Q: What surface does the binder cover?

A: A largely helical face of an antibiotic biosynthesis monooxygenase from Algimonas, mixing acidic and hydrophobic side chains. All structures here are modeled, so every effect on binding is a prediction.

Q: Here is the target: MYCIVYRFTLSQPSADTSARFIKTWSGITDYLKRECGALGSRLHQDDAGVFFAYAQWPSLAVFEASAEHDPKLDFVEMRLDWADLCEPSEVIFAGELLADLAGG

And the starting antibody Fv, each chain numbered sequentially: VH: EVQLVESGGGVVQPGGSLRLSCVASGFTHRGYNINWVRQAPGKGLEWVAFVSSDGENKYYAESVRGRFTISRDDSKNTVFLQMDSLRPEDTAIYYCAKLLLFILLAPSSKGSDHWGQGTLVTVSS VL: QSALTQPASVSGSPGQSITISCTGTTSVTRRLAFASWYQQHPGKAPKAIIFDVHERASGISNRFSGSKFGNTASLTISGLQAEDEADYYCAAPGEGSSVLFGGGTKVTVL

Backbone model:
């Protein structure tokens, strides 16, 4: 299992833009699960209002293969909506899962 | 390892027809969205047509709408461009291509585009 | 009229940095969020160098960088070399599944 942590900074932070960002990121995550084999994500926010997403993939190979995916029109539309809300994302961690100590 | 190879270009008179083929190799069982992009002699790139990986969505530049038809045959890994009612302004090198479109991938992502070598279509009397 | 406007030519000396602009009309400014850049040497097919505004395509030197400000995407080539002499096209997604290309910029290395 391969994991990536993104940091997201909203261009104009507010309660409204935060709610829209959460909705848009949820749609993007659902698309990646459906179309690219992603395992989903957990979205967090810190005290400064910055968002962090912990995203999971079956392997590095599946993640890298997603770069060859040609997006469908609904994904392009969600990406445009996302680009209106958010500065370019930043990867702050990427690596293999060695042990799952949270699951049952 | 991924290769796209165009064929079917040639010389035709105005009002004639040609059928271009784009054969793909090195891909897995997943299809790609395929674009036709043309380039007239000494001119820039012009997008012409699109077919989605599942064949369900097709889109055309206004300059060719109603005259050109894109299709795919996944059993032969081939995309076709049927060009009817050809005009002198259709004279160009025609490329088939898988273009890059990405969002939210890590900076370490290694996406690549793929283009064929092009096939020349000349429309003249 | 083209929806994406590029200068016809840009020149520089070896080792210099040059910048190529790609300016969108009001109707396409939003689509520059997906701006990409293609390099084409004479007699060759185009090749992507930058996508998603600033992401380098596989195997592309870090001398190539992209940016966007307002209605303009930019490609910067630092440490200009003779092999950078080529035509450069910006691109962005159009309506539906169409693709918008700029008119192209010929880069000359003096």
């Amino acid at each position: 299992m391969y994991c990536i942590v993104y940091r997201f900074t909203l261009s104009q932070p507010s309660a409204d833009t935060s709610a829209r960002f959460i909705k848009t990121w949820s749609g993007i995550t659902d698309y990646l699960k459906r179309e690219c084999g992603a395992l989903g994500s957990r979205l967090h926010q810190d005290d400064a209002g910055v968002f962090f997403a912990y995203a999971q993939w079956p392997s590095l190979a599946v993640f890298e293969a997603s770069a060859e995916h040609d997006p469908k029109l609904d994904f392009v539309e969600m990406r445009l909506d996302w680009a209106d809300l958010c500065e370019p994302s930043e990867v702050i961690f990427a690596g293999e899962l060695l042990a799952d100590l949270a699951g049952g | 390892e991924v290769q796209l190879v165009e064929s079917g270009g040639g010389v035709v008179q105005p009002g004639g027809s040609l059928r271009l083929s784009c054969v793909a190799s090195g891909f897995t069982h997943r299809g790609y969205n395929i674009n036709w992009v043309r380039q007239a002699p000494g001119k820039g790139l012009e997008w012409v047509a699109f077919v989605s990986s599942d064949g369900e969505n097709k889109y055309y530049a206004e300059s060719v709408r109603g005259r050109f038809t894109i299709s795919r045959d996944d059993s032969k890994n081939t995309v076709f461009l049927q060009m009817d009612s050809l005009r002198p302004e259709d004279t160009a090198i025609y490329y088939c291509a898988k273009l890059l479109l990405f969002i939210l991938l890590a900076p370490s992502s290694k996406g690549s585009d793929h283009w064929g070598q092009g096939t020349l279509v000349t429309v003249s009397s | 009229q083209s929806a994406l406007t590029q200068p016809a030519s840009v020149s520089g000396s070896p080792g210099q940095s040059i910048t190529i602009s790609c300016t969108g009309t009001t109707s396409v400014t939003r689509r520059l969020a997906f701006a990409s850049w293609y390099q084409q040497h004479p007699g060759k097919a185009p090749k992507a160098i930058i996508f998603d505004v600033h992401e380098r395509a596989s195997g592309i030197s870090n001398r190539f960088s992209g940016s966007k400000f307002g209605n303009t995407a930019s490609l910067t080539i630092s440490g200009l070399q003779a092999e950078d002499e080529a035509d450069y096209y910006c691109a962005a997604p159009g309506e539906g599944s169409s693709v918008l290309f700029g008119g192209g910029t010929k880069v000359t290395v003096l």

How does a design with heavy Y to H at position 32, heavy L to D at 104 and light F to I at 34 rank against this baseline?

A: Level in predicted binding, so the baseline stays. Both heavy positions only graze the target. Light I34 keeps target L80 but loses R79, while light R30 and R31 gain salt bridges to target E77, perhaps compensating.

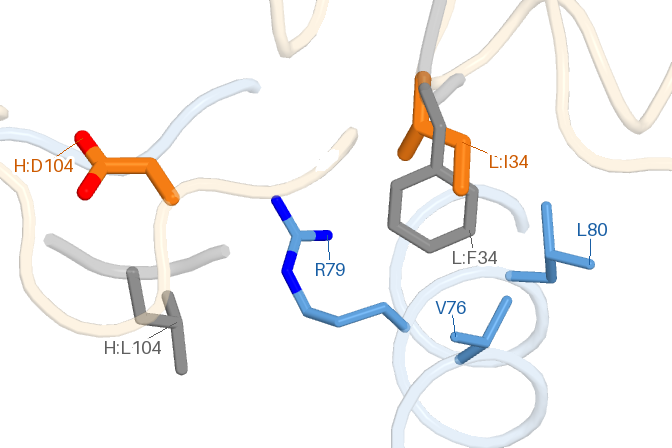
Heavy L104D and light F34I near target V76, R79 and L80, with old side chains gray, new ones orange and target residues blue. Each close-up shows one of several predicted models, with close polar atoms joined by dashes; a bond that most other predictions lack is treated as absent in the text.

Q: Do light R to L at position 30 and G to P at 96 weaken the hold?

A: Yes, the predicted hold is reduced. Leucine still lies against target L80 but cannot replace arginine's salt bridges to D81 and D84, a likely cost. Light P96 makes no lasting contact, and the pose shifts.

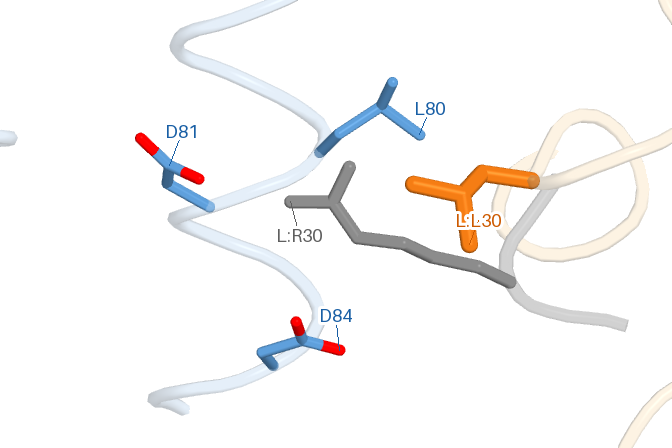
Light R30L beside target L80, D81 and D84.

Q: True or false: heavy I to K at position 103, L to I at 104 and G to P at 111 would outperform the baseline.

A: True, by prediction, and this design becomes the baseline. In heavy CDR3, L104 only brushed target Y6, whereas I104 nestles against L32, S66, H69 and F75. That burial may explain the gain, though it is not isolated. Heavy K103 and P111 remain peripheral.

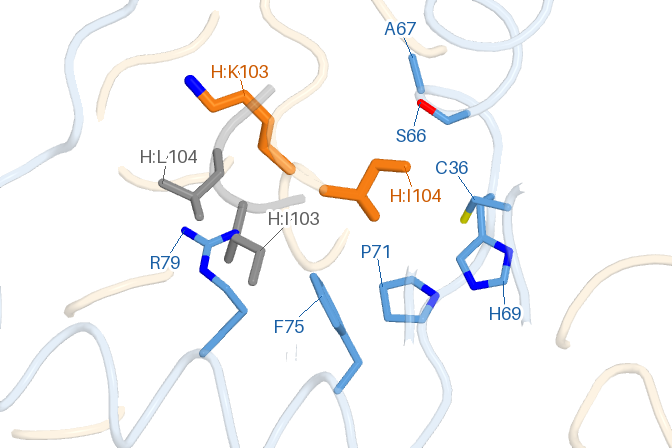
Heavy L104I and I103K near target S66, H69, F75 and R79.

Q: Where do heavy R to S at position 30, L to V at 105 and S to L at 109 rank?

A: Level with the baseline in the model, and not kept. Heavy S30 and L109 give up hydrogen bonds to target E35 and E64. Heavy V105 trades target Y6 and W25 for L32, W57 and F63, and this hydrophobic packing may offset the losses.

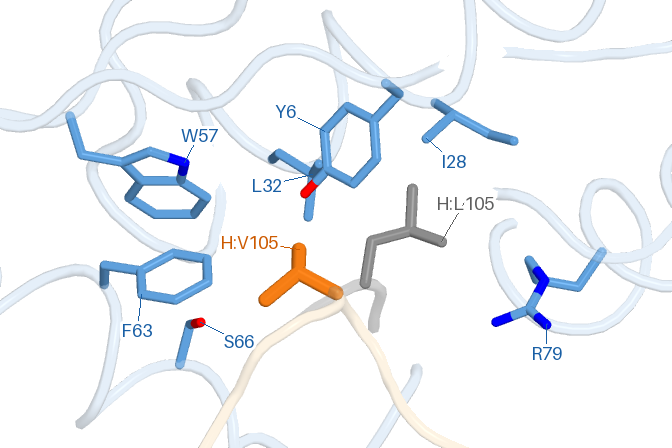
Heavy L105V among target Y6, L32, W57 and F63.

Q: Do heavy L to V at position 105, P to T at 107 and S to P at 108 loosen the grip?

A: No, the predicted grip is about the same, and the baseline stands. Heavy V105 again moves to target L32 and F63, and heavy T107 keeps F63 while adding A67. Heavy P108 has no stable contact, and neighboring S109 loses its hydrogen bonds to target E64.

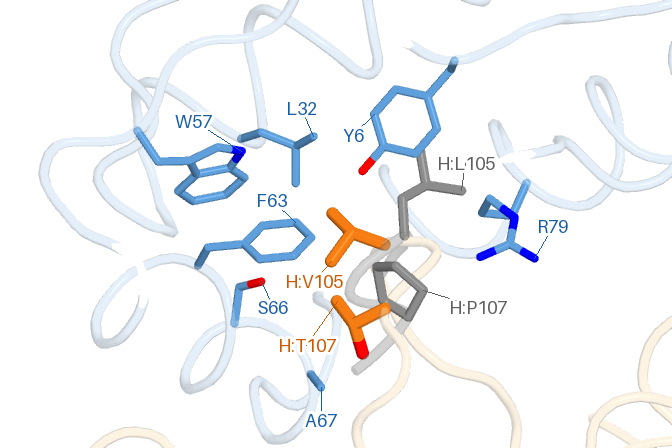
Heavy L105V and P107T near target L32, F63 and A67.

Q: True or false: heavy L to R at position 99, heavy K to Q at 103 and light F to R at 34 would beat the baseline.

A: False, the design is predicted to underperform. Heavy R99 gains a salt bridge to target E68, and heavy Q103 stays marginal. Light R34, however, puts positive charge beside target R79, where phenylalanine was neutral. Repulsion may contribute to the shifted pose.

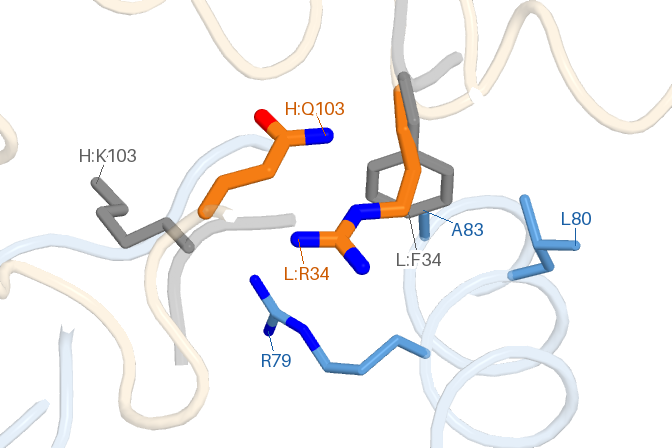
Light F34R and heavy K103Q near target R79 and L80.

Q: How do heavy F to D at position 102, light D to R at 52 and light G to K at 96 compare?

A: They are predicted to rank below the baseline. Heavy D102 gains a salt bridge to target R79 but gives up phenylalanine's packing against P71, V76 and R79. Light R52 loses aspartate's bridge to R79, light K96 finds no partner, and the pose moves. One new ion pair apparently cannot cover those losses.

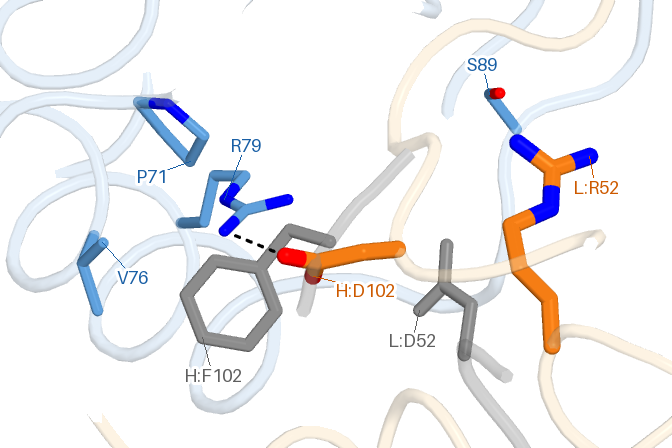
Heavy F102D and light D52R near target P71, V76 and R79.

Q: Do heavy S to R at position 109 and light S to Y at 97 reduce the hold?

A: No, the predicted hold is firmer, making this the baseline. Heavy R109 keeps a backbone hydrogen bond to target E64 and reaches E68 for a salt bridge. In light CDR3, serine only skimmed target L73, while tyrosine lies against K72 and L73 and hydrogen-bonds to the L73 backbone. Either longer side chain could be responsible.

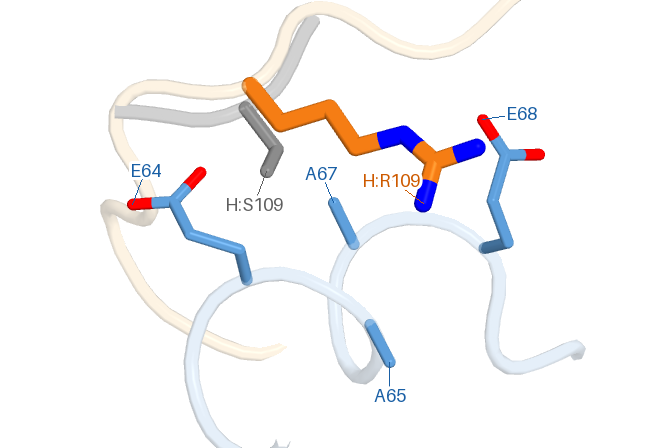
Heavy S109R beside target E64 and E68.

Q: True or false: heavy R to V at position 109, heavy S to I at 112 and light R to E at 30 would improve on the baseline.

A: False, predicted binding falls. Heavy V109 loses the salt bridge to target E68, light E30 loses those to D81 and D84, and heavy I112 finds no contact. Removing positive charge opposite two acidic patches is the probable cause.

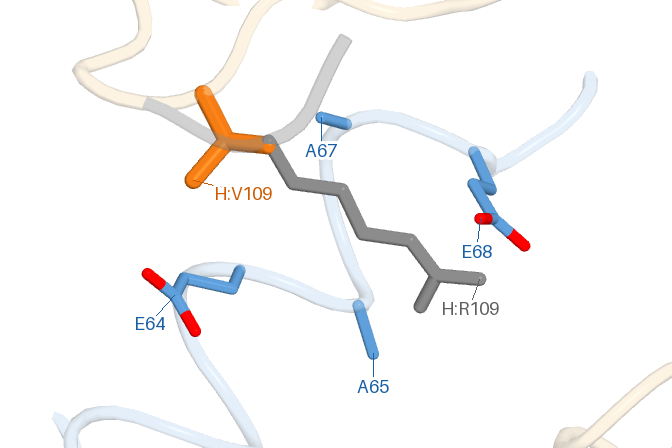
Heavy R109V beside target E64 and E68.

Q: Where would heavy N to Y at position 33, heavy I to L at 104 and light Y to E at 97 place?

A: Below the baseline, by prediction. Heavy Y33 preserves the contacts with target D70. Heavy L104 keeps target L32 and F75 and gains a backbone hydrogen bond to R79, but leaves H69 and P71. Light E97 loses tyrosine's packing and hydrogen bond, plausibly a real cost.

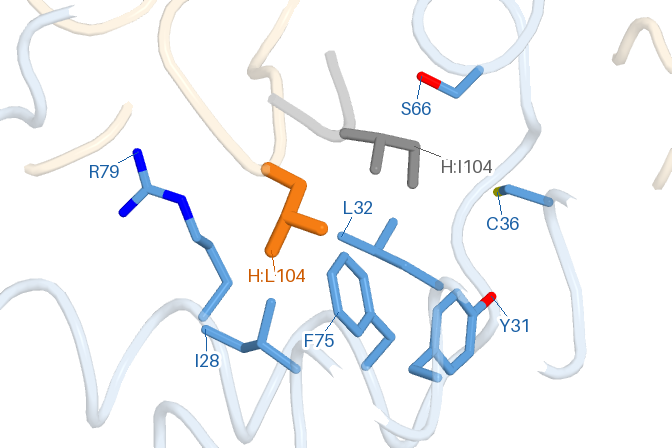
Heavy I104L among target L32, F75 and R79.

Q: Do heavy S to V at position 112, light G to S at 96 and light Y to I at 97 weaken binding?

A: Yes, in the model. Neither heavy V112 nor light S96 holds a contact. Light I97 touches target V76 instead of K72 and L73, suggesting that hydrophobicity alone cannot replace tyrosine's reach and hydroxyl.

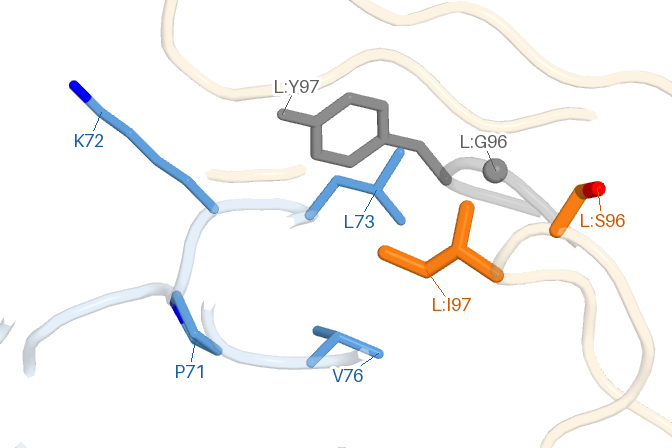
Light Y97I and G96S near target K72, L73 and V76.

Q: True or false: heavy K to Y at position 103 and light R to K at both 30 and 31 would outperform the baseline.

A: False, the design is expected to underperform. Heavy Y103 loses a backbone hydrogen bond to target R79. Light K30 keeps its charge yet loses the bridges to target D81 and D84, and light K31 drifts out of contact. Arginine's broad, multi-donor tip may matter here.

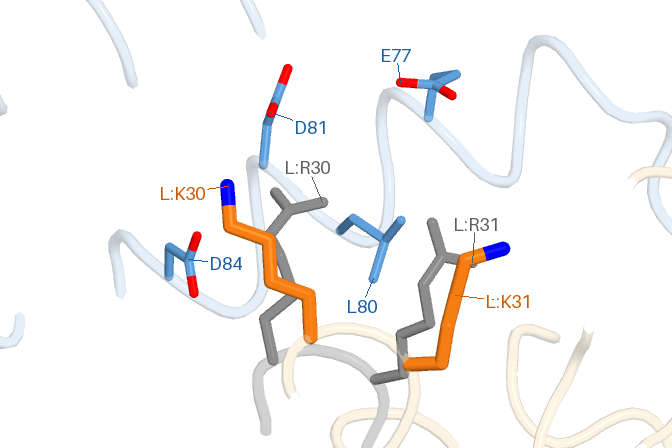
Light R30K and R31K near target E77, D81 and D84.

Q: How do heavy N to D at position 33, heavy P to T at 107 and light F to L at 34 rank?

A: Above the baseline in predicted binding, so they carry forward. Light L34 keeps target R79 and L80, while light R31 gains a salt bridge to E77 and light P93 meets V76. Yet heavy D33 brings like charge beside target D70, and heavy T107 retains only F63. The changed residues' own contacts do not explain the gain.

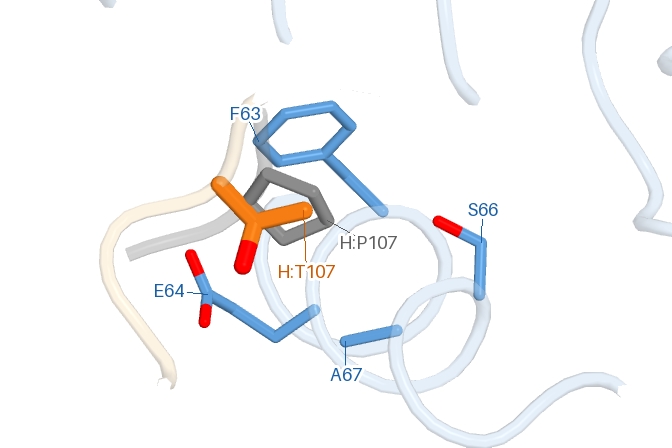
Heavy P107T near target F63, E64 and A67.

Q: Do heavy Y to P at position 32, heavy F to I at 102 and light A to N at 33 reduce the hold?

A: No, the modeled hold strengthens, and this becomes the baseline. Heavy P32 stays peripheral, and heavy I102 covers the same target residues as phenylalanine. Light N33, where alanine hardly reached, rests against target L80 and A83 and hydrogen-bonds to D84 and the L80 backbone. That may outweigh light R30 losing its D84 bridge.

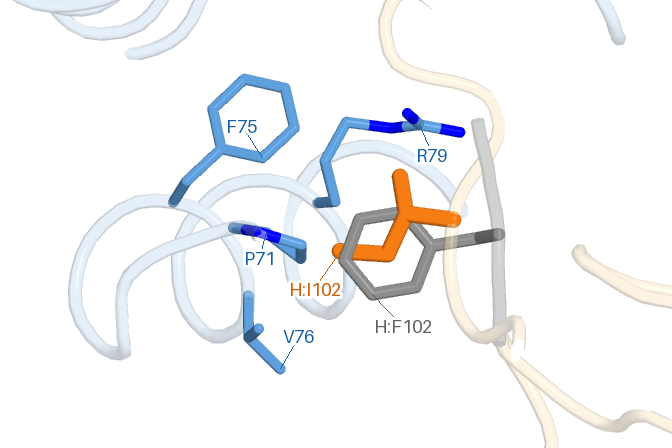
Heavy F102I against target P71, F75, V76 and R79.

Q: True or false: heavy I to W at position 104, light R to Y at 30 and light P to M at 93 would beat the baseline.

A: False, the prediction is weaker binding. Heavy W104 reaches target Y6, W25, I28 and L32 but leaves S66 and H69, and light M93 keeps V76. Light Y30 hydrogen-bonds to target D81 but forfeits salt bridges to E77 and D81, which the added bulk apparently cannot repay.

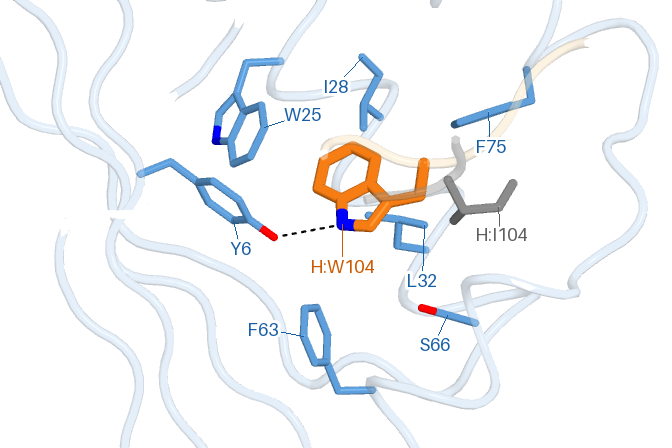
Heavy I104W among target Y6, W25, I28, L32 and F75.

Q: Which design is best overall?

A: The one that adds light N33, with heavy P32 and I102. It is predicted to bind far better than the start, with a confidently modeled interface. Its sequence: VH: EVQLVESGGGVVQPGGSLRLSCVASGFTHRGPDINWVRQAPGKGLEWVAFVSSDGENKYYAESVRGRFTISRDDSKNTVFLQMDSLRPEDTAIYYCAKLLLIKILATSRKPSDHWGQGTLVTVSS VL: QSALTQPASVSGSPGQSITISCTGTTSVTRRLNLASWYQQHPGKAPKAIIFDVHERASGISNRFSGSKFGNTASLTISGLQAEDEADYYCAAPGEGYSVLFGGGTKVTVL

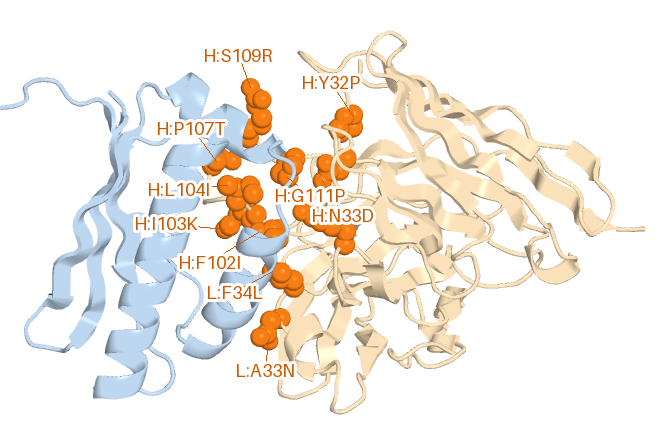
The final complex, target pale blue and binder pale orange, with side chains that differ from the start as orange spheres.

Q: What does this target want from a binder?

A: Changes always came in groups, so single-position lessons are inferences. The predictions favor aliphatic side chains at heavy 102, 104 and 105, covering the patch around target L32, P71, F75 and V76. They favor arginine at light 30 and 31, facing target E77 and D81, and at heavy 109, near E64 and E68, with heavy K98 pairing with D70.

They also favor tyrosine at light 97 against target K72 and L73, asparagine at light 33 by D84, and a hydrophobic light 34 and acidic light 52 beside R79. They argue against arginine at those last two positions, charge at heavy 102, and replacing light R30, even with lysine.